# Reshaping a nanobody against a Paenibacillus DnaA N-terminal domain-containing protein

The target is a DnaA N-terminal domain-containing protein from Paenibacillus, and the sequence used here may be just one domain of it. The site is a mostly helical surface, where aromatic and greasy side chains lie among polar ones. The binder is a 116-residue nanobody.

Target sequence: MNLLERRLVSLMKQMSTEEQQDLCIQAGLMIYMKEGLKREEIKINISEDFKSKFERDVNKDEMLWMYALEEIKLYISPIEFETWFLTTKGKYNCDGTLIVLCRTSPQIVWLSRRHDSFIKLMVSTIIGDKVNIKYELLQ

Starting nanobody: EVQLQASGGGLVQAGGSLRLSCAASRSSFIRLIMGWYRQAPGKQRELVASITRLGRTNYPDSVKGRFAISRDNAENTVYLQMNSLKPEDTAVYYCNTFSASEGQFWGQGTQVTVSS

Predicted structure:
């Protein structure tokens, strides 16, 4: 284990379990985003089965909202998160639009009226760019 | 209610650096998205930097690479390191926080003036 790895382990030991989880989520998403952006630069000697499973299991157009949900639950009560956010899904389009897919019409109204500014700030900060948010019913 | 106190503004020559800070008085600081905005005379207020609890950040192209936001959850403080300052960075800088339950809160602005 190199010097940087030893330093990281030492720092993690000083963190709460919640802080350790936050670090792991953030690091995982940073690696995922970096690998996605540099895919053409990576020469990977990986079986075709593994590549197919990786792309299927890690749907990048859904990854943004999944990360956003992990952030959001740190900002609100568990009851509020379970009521309004837990069952939602998201699709991030290449045009910079995030579609938040809701199970019910009351979810759409609540999120779009009470939380739209919060969600927009959160998501734009996560991706480091502007984002448009739309709320739709799940089919 | 959240009380915000911004400091660190002043006069600096082009190419120089400043570090702004904003202390929040609220014990629930870790549940806040923090940001910096600026407003030049005759212009609309614009986002300069934002940061999530997990450390994701966003900057407009005009400051990307020159400005860095950071937060210290233990000290309830957010910072904006501004490097390679240009005259067009002259503005009143506001720290801002967003509570999911209570909406936006604004600090008092601090003047940053960059002389050529």

All structures and outcomes here are computed, with each change judged by how a structure prediction model rates the interface, and nothing is measured. Numbering runs sequentially along each chain and follows no antibody scheme.

Each design makes replacements in the template, the best nanobody so far, and takes its place only if predicted to be better. Replaced residues always belong to the binder.

## The three loops on the helical face

The first design is T52Y+R53N, in CDR2. T52 hydrogen-bonds to target E71 and touches T125, while R53 lies against target L74 and Y75. The variant shows far poorer predicted binding, with no reliable placement on the target. A bulky tyrosine may not fit, or the long arginine may be missed.

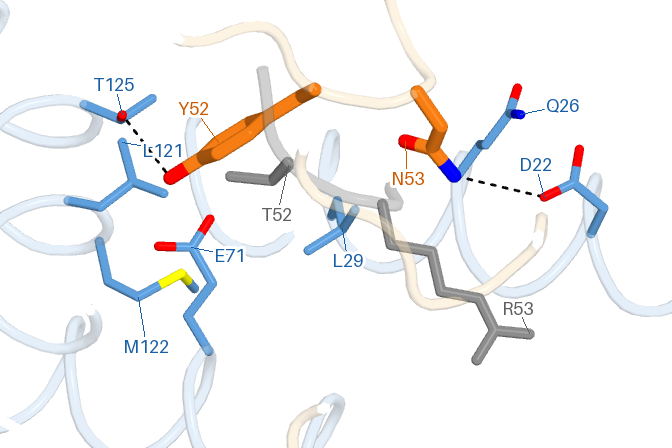
T52Y+R53N near target E71 and T125, with old side chains gray, new ones orange and target residues blue. Here and below, any dashes link polar atoms that lie close in one sampled model; the description keeps to bonds found in a majority of the models.

A100G removes a CDR3 methyl group that touches target F118. The model places it level with the template. Glycine keeps the backbone hydrogen bond to target H115, while the F118 contact goes, along with some packing by binder I33 and R53. The methyl seems dispensable.

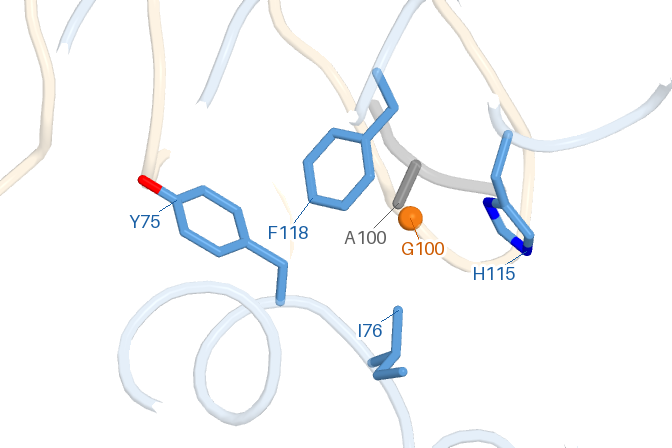
A100G with target H115 and F118.

R31F+R53F+N58T replaces two arginines that rest on target Y75 and an asparagine that hydrogen-bonds to the backbone of target D129. Predicted binding declines sharply, and the model finds no convincing pose. Rigid rings may be poor substitutes for flexible, charged arginines, though any of the three replacements could be responsible.

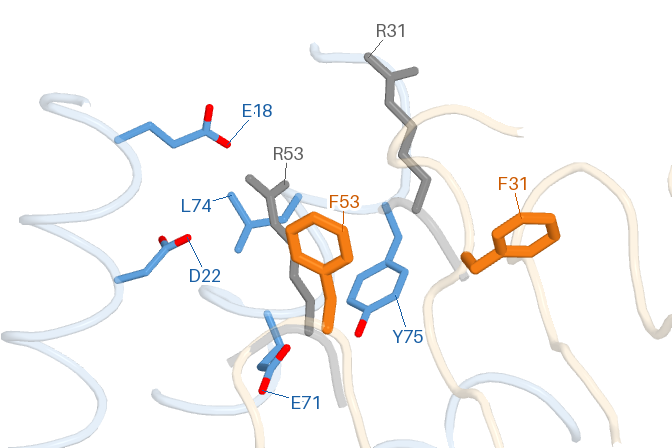
R31F and R53F laid onto the template's pose, near target L74 and Y75.

F98I changes a CDR3 ring that sits against target S117, F118 and L121. The variant shows essentially unchanged predicted binding. Isoleucine reaches the same residues, suggesting that this patch needs hydrophobic bulk but not necessarily a ring.

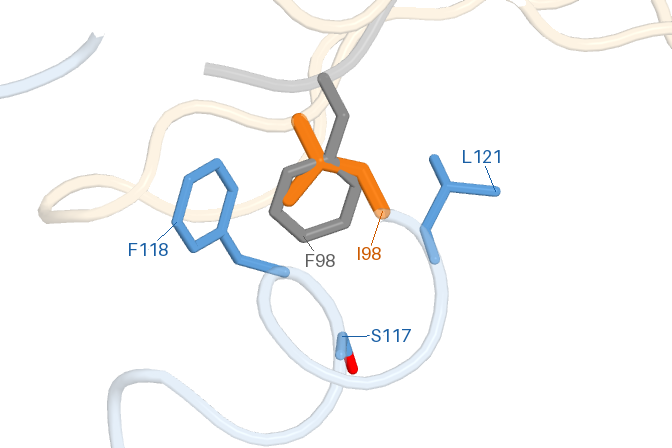
F98I against target S117, F118 and L121.

R31F+I51N alters the CDR1 arginine on target Y75 and a CDR2 isoleucine that only grazes target T125. The prediction falls below the template, with no dependable pose. Position 51 usually faces a nanobody's core, so asparagine might unsettle the loop, but R31F remains a suspect too.

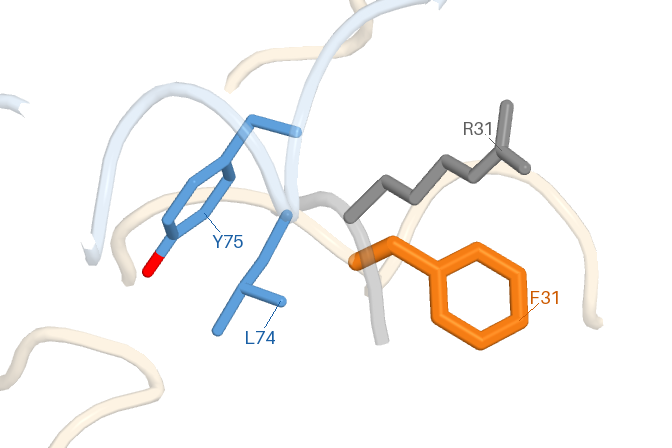
R31F laid onto the template's pose, beside target L74 and Y75.

In S50H+G55L+F98P, the old serine hydrogen-bonds to target T125, the glycine brushes target E71, and the phenylalanine covers target F118 and L121. Modelled binding declines, and the pose is uncertain. Histidine may crowd T125, while losing a glycine or adding a proline can strain a backbone.

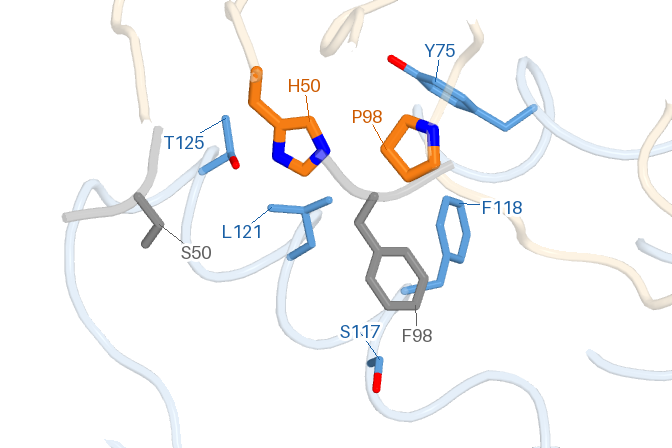
S50H and F98P with target F118, L121 and T125.

## CDR2 between target E71 and T125

T52N replaces the threonine that contacts both target E71 and T125. The variant shows better predicted binding and becomes the template. The nanobody shifts, with N52 touching only T125. Binder L32 now packs against target Y75, and binder I33 gains a backbone hydrogen bond to it, while binder R53 leaves Y75 and forms a salt bridge with E71. The gain probably comes from this rearrangement.

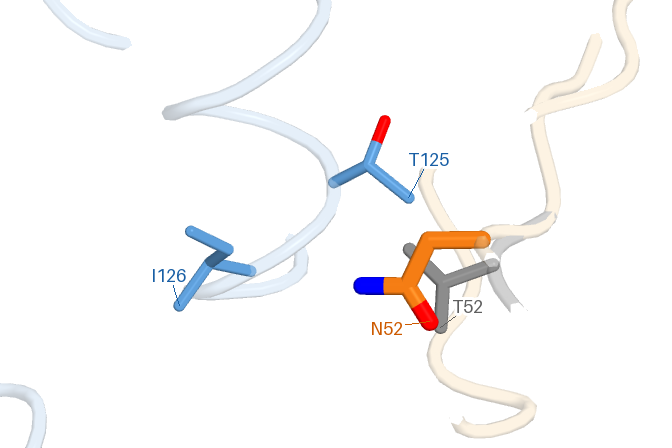
T52N near target T125 and I126, with the old binder laid onto the new pose.

S50G+L54F+A100I changes residues that now hydrogen-bond to target T125, touch target Y32 and touch target Y75, respectively. The model puts it far below the template and cannot place it with confidence. The lost hydroxyl and the two larger side chains are all plausible causes.

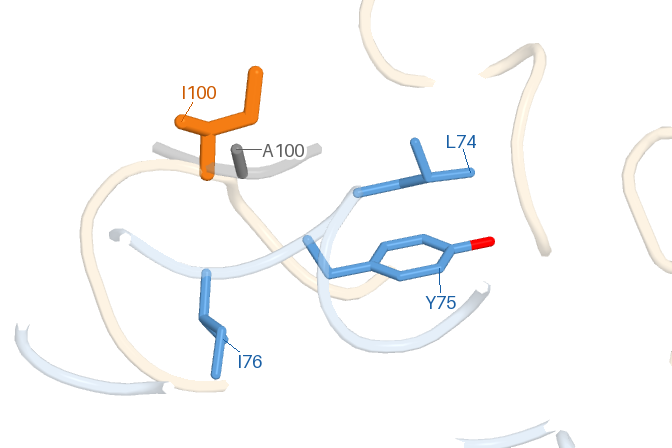
A100I near target L74, Y75 and I76.

R53N, this time alone, replaces the arginine that pairs with target E71 and leans on L74. Predicted binding drops steeply, and no trustworthy pose remains. Asparagine is short and neutral, so it probably supplies neither the reach nor the charge this arrangement uses.

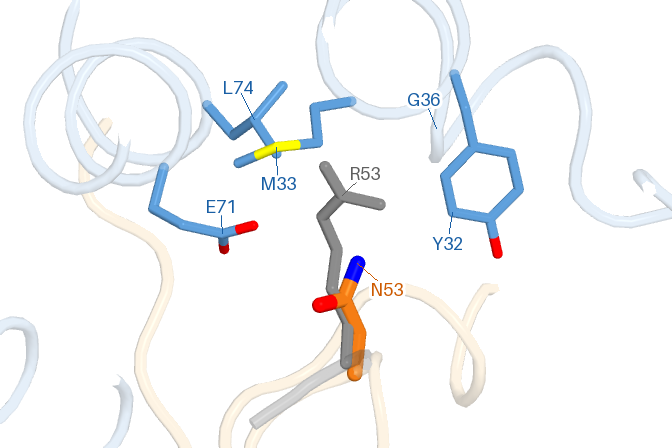
R53N laid onto the template's pose, near target E71 and L74.

S50F+R56Y replaces the serine bonded to target T125 and an arginine bonded to the backbone of target I126. The variant shows much poorer predicted binding, without a credible pose. A phenyl ring may be too large for the serine's space, though the two effects cannot be separated here.

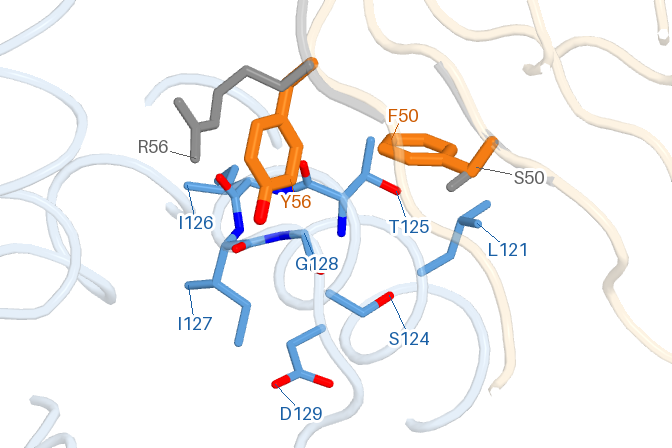
S50F+R56Y laid onto the template's pose, near target T125 and I126.

N52E+R53Q+F98R changes the contact with target T125, the salt bridge to target E71, and the ring on target Y75, F118 and L121. The prediction lands far below the template, with the placement unresolved. Each replacement carries a possible cost: an acid near E71, a lost charge pair, and a charge on a greasy patch.

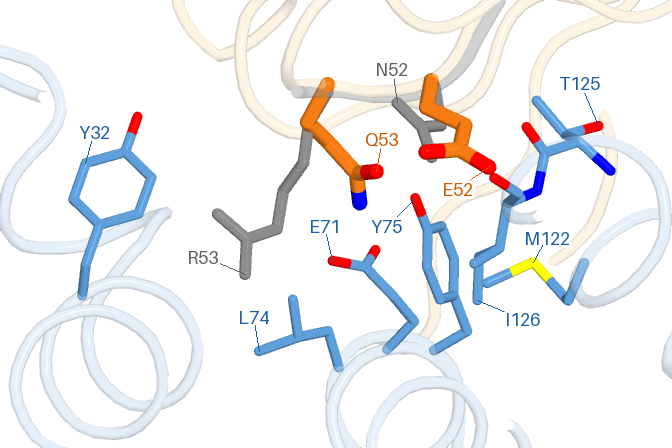
N52E and R53Q laid onto the template's pose, near target E71 and T125.

N52D gives the residue touching target T125 a negative charge with almost no change in shape. Modelled binding declines. D52 still touches T125, but the pose shifts, and binder L54, R56 and D61 lose interactions with target Y32, I126 and K130, respectively. Repulsion from target E71 is a possible cause.

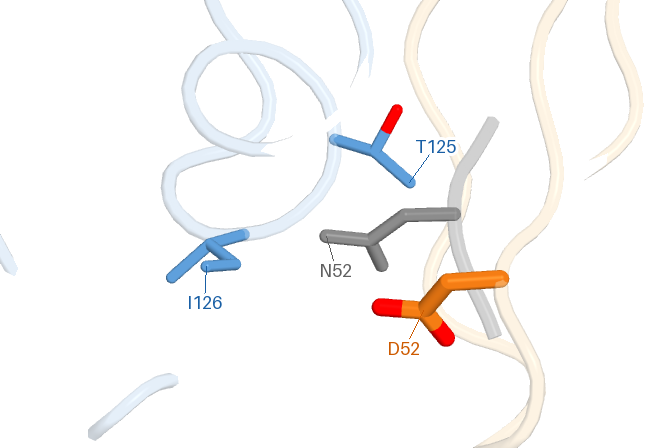
N52D beside target T125 and I126.

## CDR2 and the target loop at G128 and D129

L32M+N58F+S101D spans all three CDRs. L32 touches target Y75, N58 hydrogen-bonds to target S124 and the D129 backbone, and S101 has no lasting contact. The variant shows better predicted binding and is the new template. M32 stays on Y75, D101 makes no stable contact, and F58 spreads over target S124, T125, G128, D129 and K130. That broader packing may help, but the credit belongs to the set.

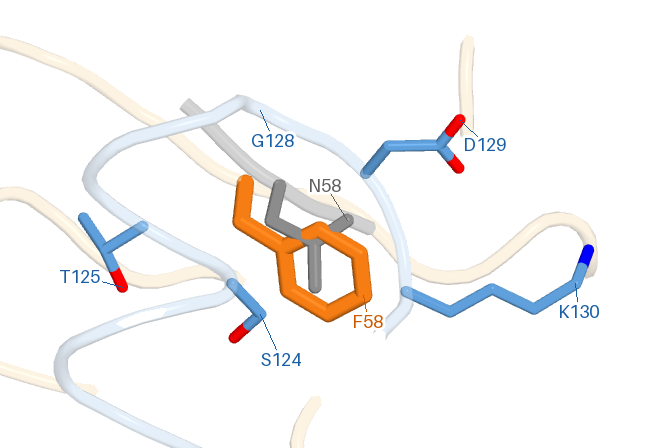
N58F with target S124, T125, G128, D129 and K130.

F58N+E102S takes that ring away and replaces a CDR3 glutamate with no persistent target contact. The model places it below the template. N58 recovers its hydrogen bonds but does not pack against target T125 or K130. This suggests that the ring is useful in this pose, although E102S could contribute.

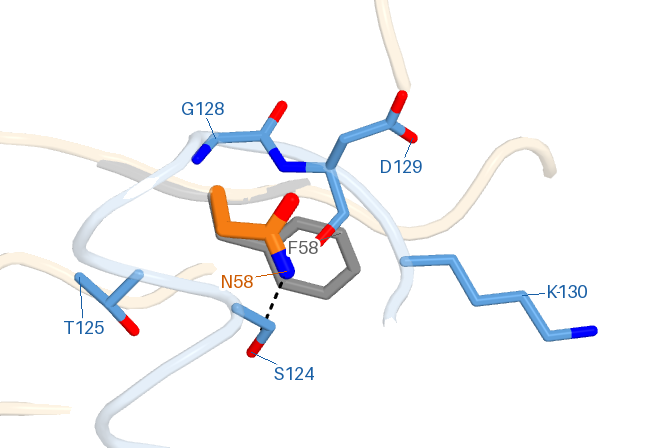
F58N with target S124, T125, G128, D129 and K130.

M34A+N52T shrinks a CDR1 residue with no regular target contact and restores threonine where asparagine touches target T125. Predicted binding improves, and both replacements enter the template. The pose shifts again: T52 regains its hydrogen bond to target E71, binder R31 returns to target Y75 as M32 leaves it, and binder I33 returns to target F118. Binder R53 now bonds to the backbone of target L74. The better residue at 52 apparently depends on its surroundings, perhaps including the smaller A34.

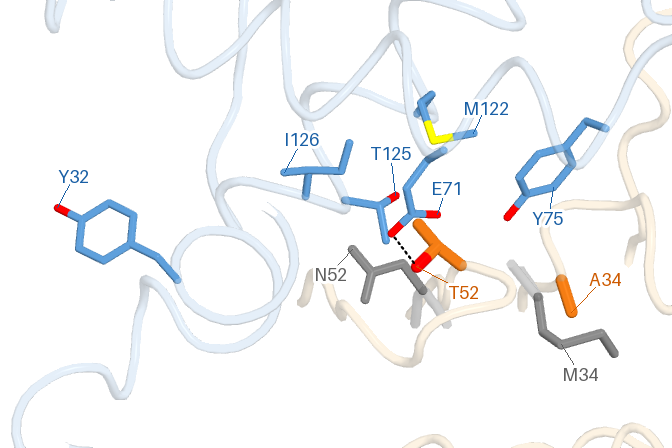
M34A+N52T with target E71, Y75, M122 and T125.

R56Y+F58N replaces an arginine touching target Y67 and I126 and the ring on target T125, G128 and D129. The variant shows better predicted binding and takes over as template. Y56 reaches R6, R7 and S10 on the target's first helix as well as E71, T125 and I126, while N58 rests on S124, T125 and G128. The tyrosine's wide contact is a likely explanation. Both replacements appeared earlier in poorer designs, with different partners and templates.

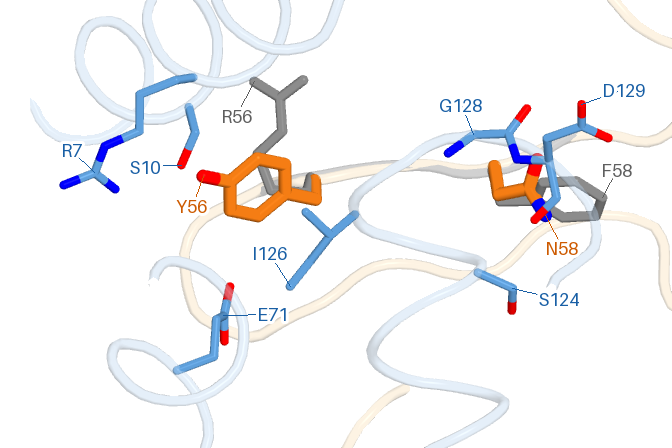
R56Y+F58N near target R7, S10, I126 and G128, with the old binder laid onto the new pose.

## The surface around target Y75

R53M replaces the arginine that packs on target L74 and Y75 and hydrogen-bonds to the L74 backbone. The prediction falls below the template. Methionine keeps the packing and adds target M33, but the L74 hydrogen bond disappears, the pose shifts, and binder R31 leaves Y75. Length alone seems insufficient without arginine's charged, hydrogen-bonding tip.

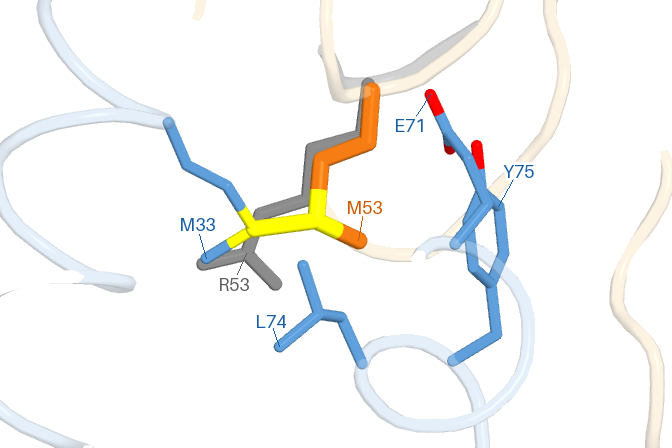
R53M near target M33, L74 and Y75, with the old binder laid onto the new pose.

I33N+A100T changes the CDR1 isoleucine nestled among target Y75, F118, L121 and M122, and the alanine beside target H115 and F118. Predicted binding falls sharply, leaving no reliable pose. Burying a polar amide in that hydrophobic patch is the likelier problem, though threonine may also crowd F118.

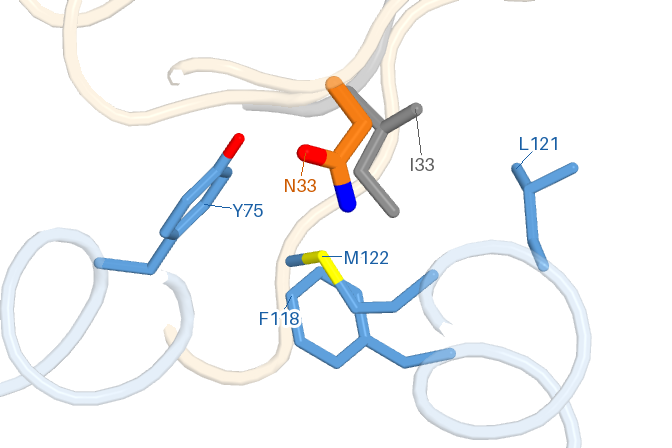
I33N laid onto the template's pose, among target Y75, F118, L121 and M122.

## What this target wants

The best design is the one made by R56Y+F58N. It differs from the start by L32M+M34A+R56Y+S101D, and it is predicted to bind far better, with a confidently modelled interface.

Final nanobody: EVQLQASGGGLVQAGGSLRLSCAASRSSFIRMIAGWYRQAPGKQRELVASITRLGYTNYPDSVKGRFAISRDNAENTVYLQMNSLKPEDTAVYYCNTFSADEGQFWGQGTQVTVSS

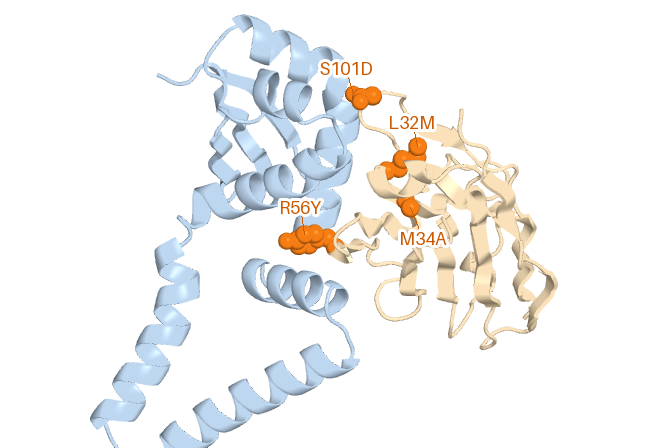
The final complex, with the target pale blue, the binder pale orange and side chains that differ from the start as orange spheres.

The predictions favor hydrophobic side chains at binder positions 33 and 98, covering the target patch of Y75, F118, L121 and M122. Phenylalanine and isoleucine do about equally well at 98. The models also favor a small residue at binder position 100, whose backbone bonds to target H115.

In CDR2, they favor serine at 50 against target T125, a small neutral polar residue at 52, arginine at 53 by target L74 and Y75, and, in the final setting, tyrosine at 56 reaching the target's first helix. Position 58 can be asparagine or phenylalanine depending on its neighbors. Binder D101 lies near the like-charged target E80, so its presence is no evidence that an acid helps there.

The clearest things to avoid, by these predictions, are losing binder R53 and putting a negative charge at 52. Bulk at 50, a ring at 31, and polar or charged residues at 33 or 98 also look unfavorable, though each appears only alongside other replacements.